The target is a DUF3568 domain-containing protein from unclassified Candidatus Omnitrophota, possibly a single domain of it.

Target sequence: MRTIGMILTGALFCFYFSGCATVEKMLPFHDEVLVYELPLDLTYLRTTEAMETLPGWVIESTDKEKGVIAARNVEYSRLDDSDTRTVTVLVKRVDRTHTSVTLAPESQRSLSGGDMLKAIDTMLSAELK

Starting nanobody, numbered sequentially along the chain: QVQLQESGGGTVQPGGSLKLSCSAAPEISGSIKKMGWFRQAPGQEREFVAGIIWSEGTTYYADSVKGRFTISRDNAMNAVYLQMNSVKAEDTAVYYCAAGLRLYFINRASGYDYWGQGTQVTVSS

Predicted starting complex, target first:
């Protein structure tokens, strides 16, 4: 509903003003760097599991060697295309005892990317307890 | 009551250098997992500058300061430093030292549990 409201507001301003400025930047930006004292392989596995907890999202592809996990929204609709169809997550060893989790750049401006990071942090924080 | 104590702020010319210091009180030093520097200019939100993972010394930098600023630590003194080189007018801000008890969110203020009072850095031409 938020995206539909924004579109209507933008369309009204366009018709009233007689010119159209594009409505920019409706989605939040997520450049968070999450770091955990966990082995790379375990972090990768739990990150994948966490991403699968979001309703309507399925894992589309994985590349464990490159630390890449991509998910796709199977409930995506052209009538509600307010957010990304895909989210890609990067899992990287950053030193001997630490692993990082970030959104790939193309996923950083999205609502679903933020939701993925929250689910991932919940899962990995529980692992450290 | 002061858990982190910053020092080293002041006025510096563009292109100059300045070193900030922050010491952690002994009461919290054994629990620290990360330390970082944030800054806030008037009318702006507080932004990440640099962070360091305490145990391994791994560092992170905001893109705006990468190559110019260096974060370092001294485990014996429970201190962290920010060496600021090639400073620019946009580096003018209050700089805050922060310490985190968990590693999550290295580059976000919400990931840090203790904060210093801030020290002013002014770059004036």

All structures and binding outcomes here are computed predictions, not experimental measurements.

## Candidate 1: position 106

The binder's CDR3 mutation p.Ile106Met outperforms the starting design in silico, giving a new running best. Ile106 forms a backbone hydrogen bond with the target's Val33 and rests against Val35. Methionine keeps both interactions and also packs on Val33, while binder Tyr104 gains contact with target Asp121. A longer, flexible side chain may cover these hydrophobic valines better.

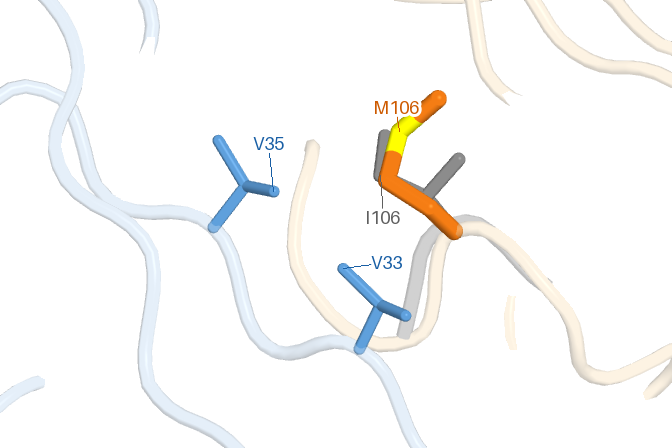
p.Ile106Met beside Val33 and Val35, with the old side chain gray, the new one orange and target residues blue. The close-ups each come from a single predicted structure, whose polar contacts are dashed; the text counts only contacts that most of the models share.

## Candidate 2: positions 103 and 107

Together, p.Leu103Val and p.Asn107His in CDR3 underperform the running best by a wide margin. Leu103 lies against the target's Val35 and His98, and Asn107 hydrogen-bonds to the target backbone at Asp31 and Val33. The candidate cannot be placed reliably on the target, so its contacts are unknown and neither mutation can be singled out.

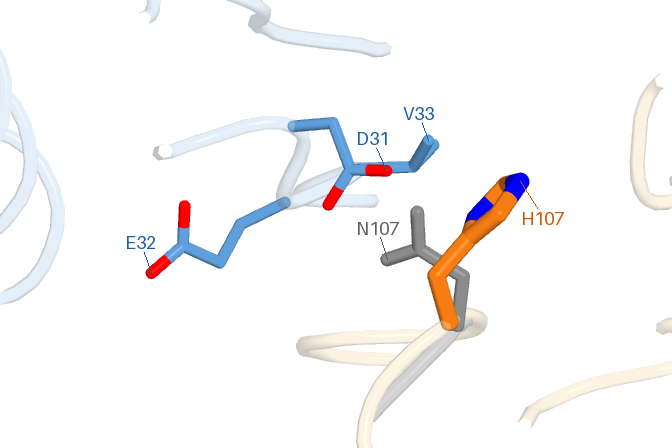
p.Asn107His, overlaid on the earlier design's pose, near target Asp31, Glu32 and Val33.

## Candidate 3: position 103

On its own, p.Leu103Gln underperforms in silico. Glutamine retains leucine's contacts with target Val35 and His98, and its amide adds a hydrogen bond to His98. Elsewhere, binder Phe105 replaces Tyr104 against target Asp121, and binder Arg108 loses a hydrogen bond to the target's Phe29 backbone. Those shifts may outweigh the new bond.

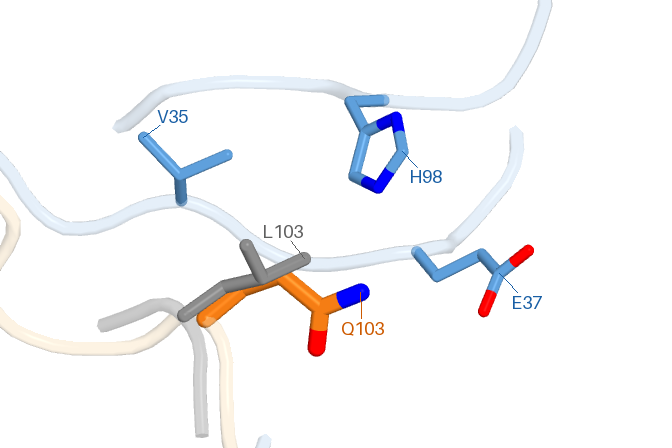
p.Leu103Gln with target Val35, Glu37 and His98.

## Candidate 4: positions 103 and 105

Pairing p.Leu103Gln with p.Phe105Val outperforms the running best, and both are carried forward. Gln103 again bonds to target His98. Val105 touches target Glu32 and Leu34 as phenylalanine does, though the backbone hydrogen bond to Val33 disappears. Binder Tyr104 moves from target Asp121 to Ser125 and Leu128.

Comparison with candidate 3 credits the valine, at least alongside Gln103. Its smaller side chain may let the loop settle more comfortably.

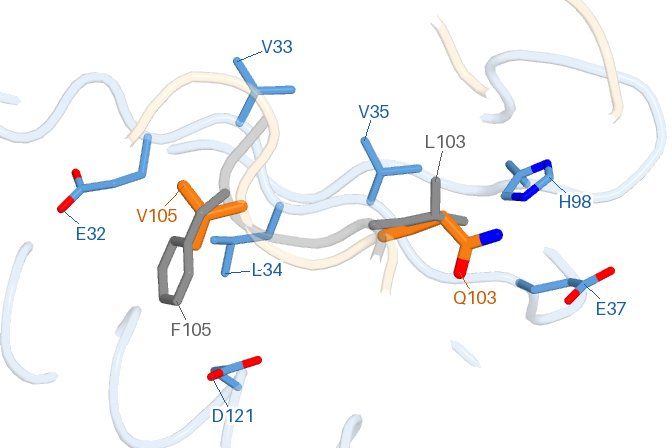
p.Phe105Val and p.Leu103Gln beside target residues including Glu32, Leu34, Val35 and His98.

## Candidate 5: position 104

With p.Tyr104Gly, the design greatly outperforms the running best in silico and takes its place. Tyrosine's ring lies against target Tyr36, Ser125 and Leu128. Glycine gives up this packing but keeps the backbone hydrogen bond with target Val35. Binder Gln103 leaves target His98 for Tyr36, while in CDR2, Ile53 gains contact with target Val35 and Glu56 with target Arg96.

Removing the ring, or gaining glycine's backbone freedom, plausibly improves the fit of neighboring residues. A side chain can touch the target extensively and still be a liability.

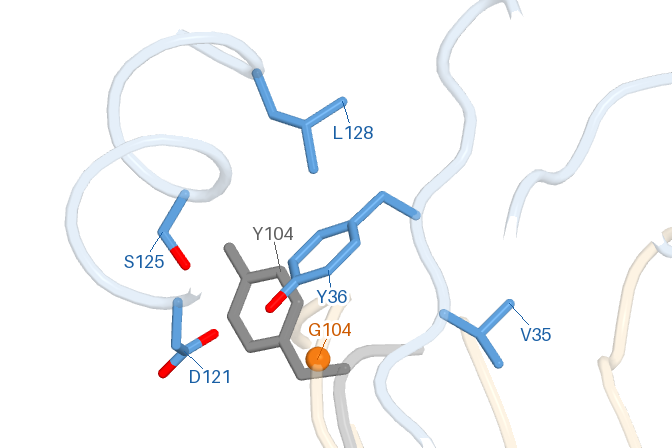
p.Tyr104Gly near target Val35, Tyr36, Asp121, Ser125 and Leu128.

## Candidate 6: position 107

The conservative mutation p.Asn107Gln underperforms severely. Like asparagine, glutamine bonds to the target backbone at Asp31 and Val33 and touches Glu32 and Val33. Binder Gln103 gains a hydrogen bond to target Glu37, and binder Thr58 stops packing on target Asp95. These changes hardly explain so large a loss, though the longer side chain may reach the same partners only with strain.

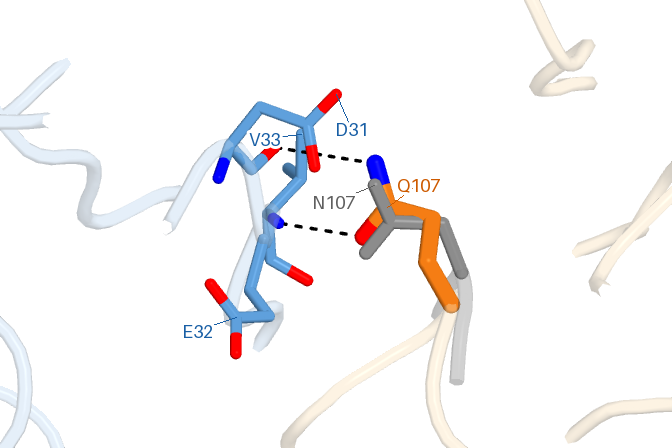
p.Asn107Gln against target Asp31, Glu32 and Val33.

## Candidate 7: position 60

In CDR2, p.Tyr60Trp performs on par with the running best, which stays in place. Tyrosine covers target Val33 and Val35, and the larger tryptophan extends to Val94. The extra hydrophobic contact brings no predicted benefit.

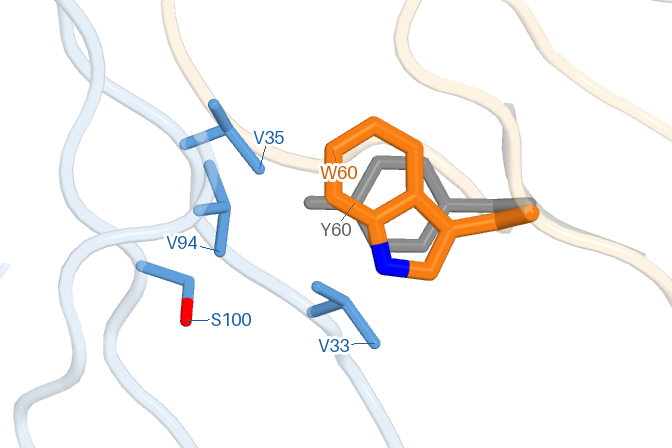
p.Tyr60Trp near target Val33, Val35, Val94 and Ser100.

## Candidate 8: position 104

Introducing p.Gly104Leu makes the design underperform heavily in silico. The backbone bond with target Val35 survives, but leucine adds no packing. Binder Gln103 trades its hydrogen bond to the target's Glu37 backbone for one to His98, while binder Ile53 and Thr58 lose packing on target Val35 and Asp95, respectively. As with tyrosine, bulk here seems to displace the neighbors.

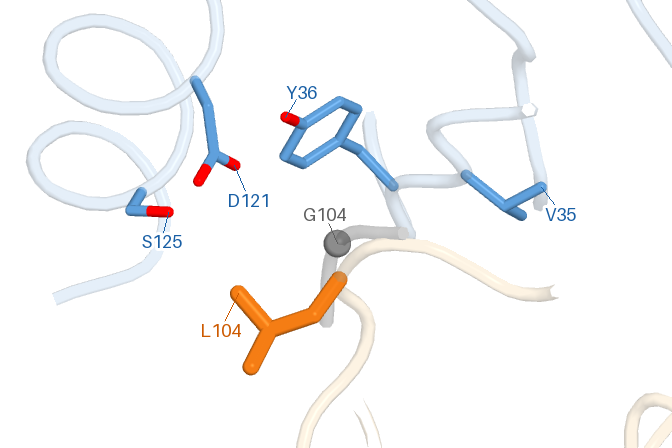
p.Gly104Leu near target Val35, Tyr36, Asp121 and Ser125.

## Candidate 9: positions 105 and 106

The combination of p.Val105Ile and p.Met106Ile roughly matches the running best and is not kept. Ile105 touches target Glu32 and Leu34 just as valine does. Ile106 preserves the backbone bond with target Val33 but packs on that residue instead of Val35. These similar hydrophobic side chains appear acceptable as a pair, although opposing effects could cancel.

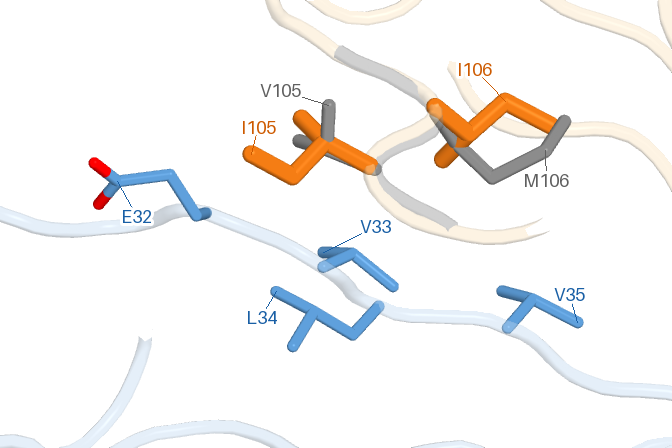
p.Val105Ile and p.Met106Ile along target Glu32, Val33, Leu34 and Val35.

## Candidate 10: position 60

No clear change in silico follows p.Tyr60Phe. The ring still covers target Val33 and Val35 and now reaches Val94, while binder Glu56 loses its packing on target Arg96. Tyrosine's hydroxyl seems dispensable on this hydrophobic patch.

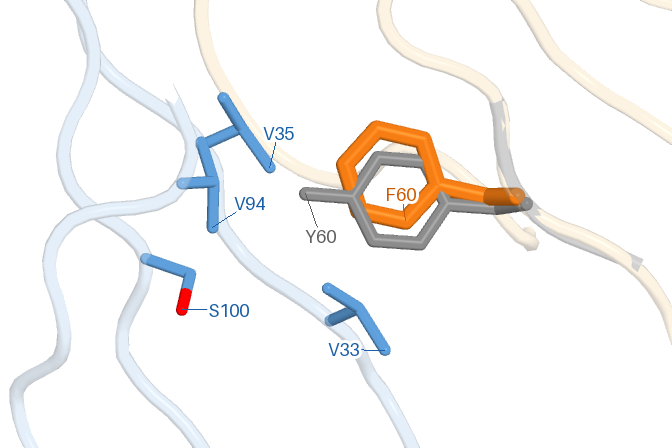
p.Tyr60Phe near target Val33, Val35, Val94 and Ser100.

## Candidate 11: positions 58 and 103

Combined, p.Thr58Ser and p.Gln103Gly come out level with the running best. Serine keeps threonine's hydrogen bond to target Asp95 but not its packing. Gln103 rests on target Tyr36, Glu37 and Leu128 and bonds to the Glu37 backbone, whereas glycine only grazes Val35, Tyr36 and Leu128. Binder Arg102 gains a salt bridge to target Asp121 and a hydrogen bond to Ser125, which may compensate.

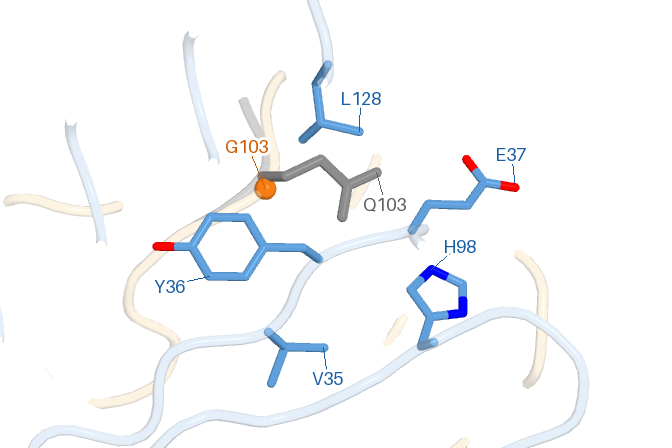
p.Gln103Gly near target Val35, Tyr36, Glu37, His98 and Leu128.

## Candidate 12: positions 104 and 106

A candidate carrying p.Gly104Glu and p.Met106Ile underperforms in silico. Both positions keep their backbone bonds, and Ile106 again packs on target Val33 instead of Val35. Glu104 puts a negative charge near the target's Asp121. Repulsion and added bulk are plausible causes, but isoleucine, which trails methionine in candidate 1, may contribute.

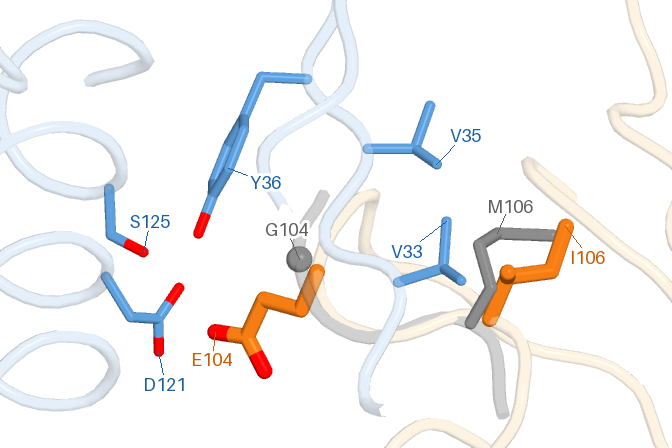
p.Gly104Glu and p.Met106Ile near target Val33, Val35, Tyr36, Asp121 and Ser125.

## Candidate 13: position 58

Alone, p.Thr58Ser neither outperforms nor underperforms the running best. The hydroxyl still bonds to target Asp95, and the packing lost with threonine's methyl group appears to matter little.

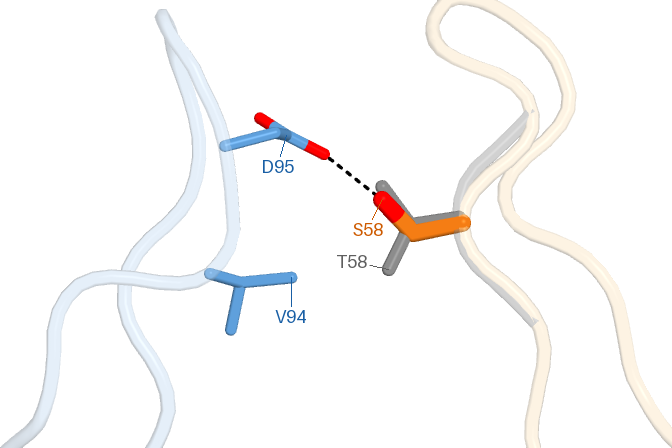
p.Thr58Ser beside target Val94 and Asp95.

## Candidate 14: position 106

The running best and its p.Met106Gln variant perform about equally in silico. Glutamine preserves the backbone bond with target Val33 and the contact with Val35, although binder Ile53 and Thr58 lose some packing. A polar side chain of similar length can apparently stand in for methionine.

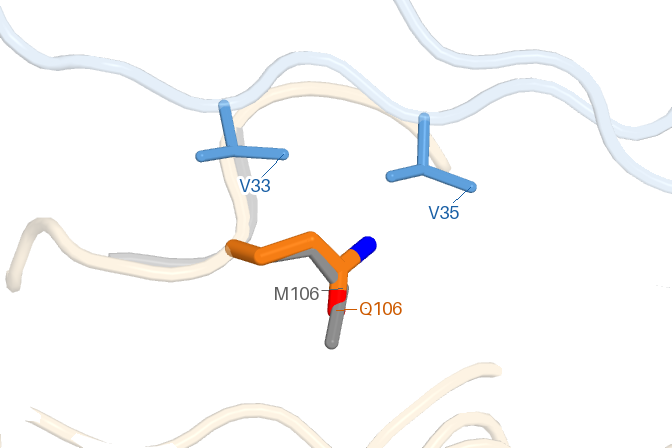
p.Met106Gln beside target Val33 and Val35.

## Candidate 15: positions 105 and 107

With p.Val105Tyr and p.Asn107Ala, the design underperforms by a large margin. Tyrosine keeps valine's contacts, extends to target Leu117 and Asp121, and bonds to the Lys118 backbone. Alanine, lacking asparagine's amide, makes no lasting contact. Binder Arg108 also loses its salt bridge to target Asp31, and binder Asp63 approaches that like charge.

Losing Asn107 is a likely cause, given candidate 6. However, a ring at 105 also fares worse in candidate 3 than valine in candidate 4, so both mutations may hurt.

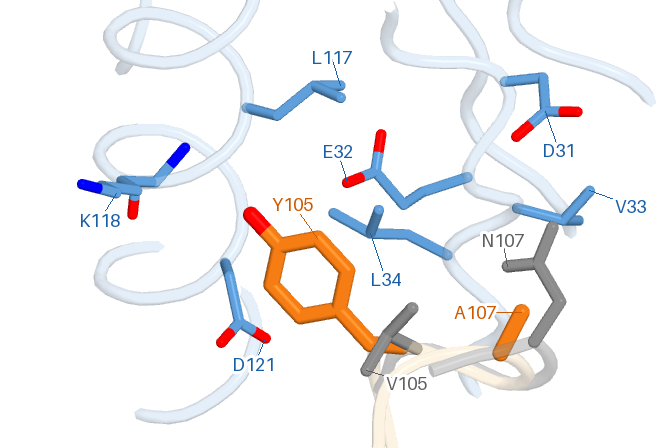
p.Val105Tyr and p.Asn107Ala among target residues including Asp31, Glu32, Leu117, Lys118 and Asp121.

## Candidate 16: position 56

In silico, p.Glu56Met in CDR2 leaves performance essentially unchanged. Glutamate forms a salt bridge with target Arg96 and a hydrogen bond to Thr97, but sits near the negative Asp95. Methionine simply packs on Asp95 and Arg96. Removing attraction and repulsion together may balance out.

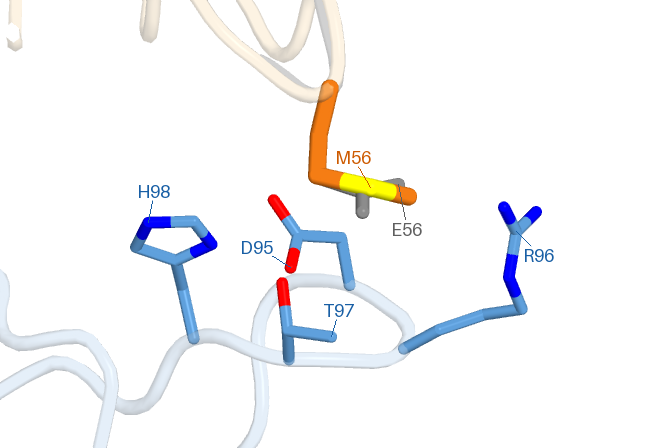
p.Glu56Met near target Asp95, Arg96, Thr97 and His98.

## Candidate 17: positions 53 and 103

The pair p.Ile53Leu and p.Gln103Lys markedly underperforms the running best. Leu53 retains isoleucine's contacts with target Val35 and His98. Lys103 still touches target Tyr36 and forms a salt bridge with Glu37, but loses glutamine's bond to the Glu37 backbone and its packing on Glu37 and Leu128. Binder Glu56 and Thr58 also lose packing. Either mutation could be responsible, and the new salt bridge does not rescue the pair.

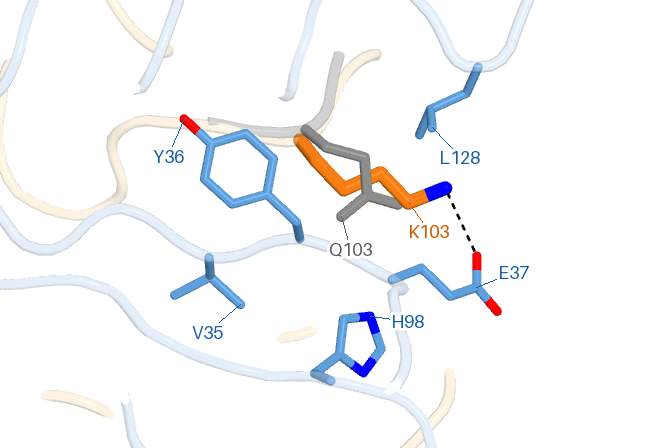
p.Gln103Lys near target Val35, Tyr36, Glu37, His98 and Leu128.

## Candidate 18: position 60

For p.Tyr60Val, the result in silico is a near tie with the running best. The shorter valine touches target Val33 but no longer Val35, suggesting that this position needs no aromatic ring.

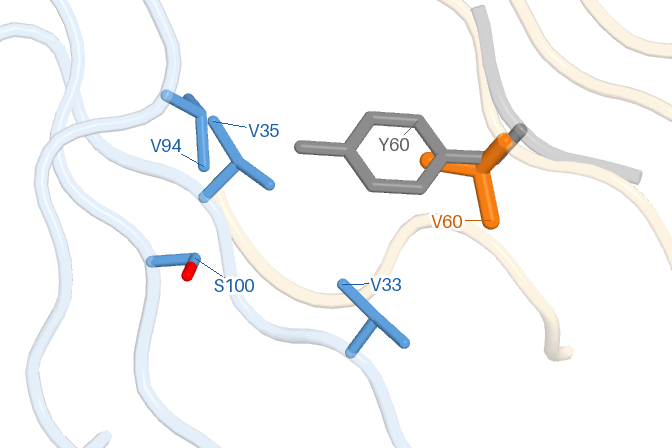
p.Tyr60Val near target Val33, Val35, Val94 and Ser100.

## What the target favors

The best design overall is candidate 5, carrying p.Leu103Gln, p.Tyr104Gly, p.Phe105Val and p.Ile106Met. It far outperforms the starting nanobody in silico, with a confidently predicted interface.

Final sequence: QVQLQESGGGTVQPGGSLKLSCSAAPEISGSIKKMGWFRQAPGQEREFVAGIIWSEGTTYYADSVKGRFTISRDNAMNAVYLQMNSVKAEDTAVYYCAAGLRQGVMNRASGYDYWGQGTQVTVSS

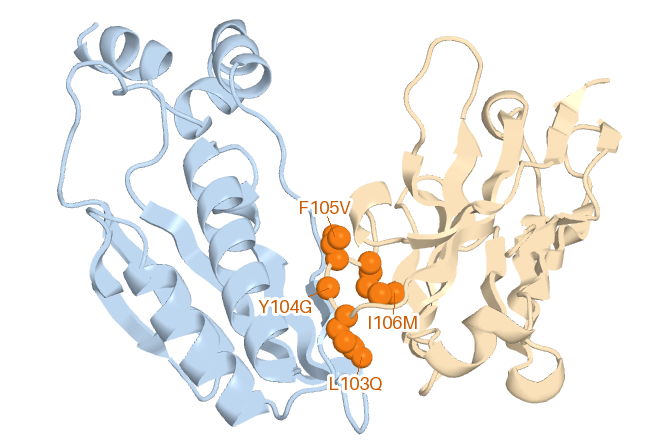
The final complex, with the target pale blue, the binder pale orange and side chains that differ from the start as orange spheres.

The predictions favor a CDR3 that runs along the target's Asp31 to Glu37, held by backbone hydrogen bonds from binder positions 104 and 106. The clearest preferences are glycine at 104 and asparagine at 107, whose short amide reaches the target backbone. Position 105 suits valine or a similar aliphatic residue, and 106 accepts methionine or glutamine. Gln103 fits beside target Tyr36 and Glu37, though glycine is tolerated with Ser58. Binder Arg108 pairs with target Asp31 and Glu32, but its importance is untested.

CDR2 appears more forgiving. Binder Ile53 rests on target Val35 and His98, position 56 takes glutamate or methionine, 58 takes either small hydroxyl side chain, and 60 accepts hydrophobic residues from valine to tryptophan.

The predictions argue against bulk or negative charge at 104, replacing Asn107 and, less certainly, aromatic rings at 105 or combining Leu53 with Lys103. They favor a well-seated CDR3 backbone over added side-chain contacts.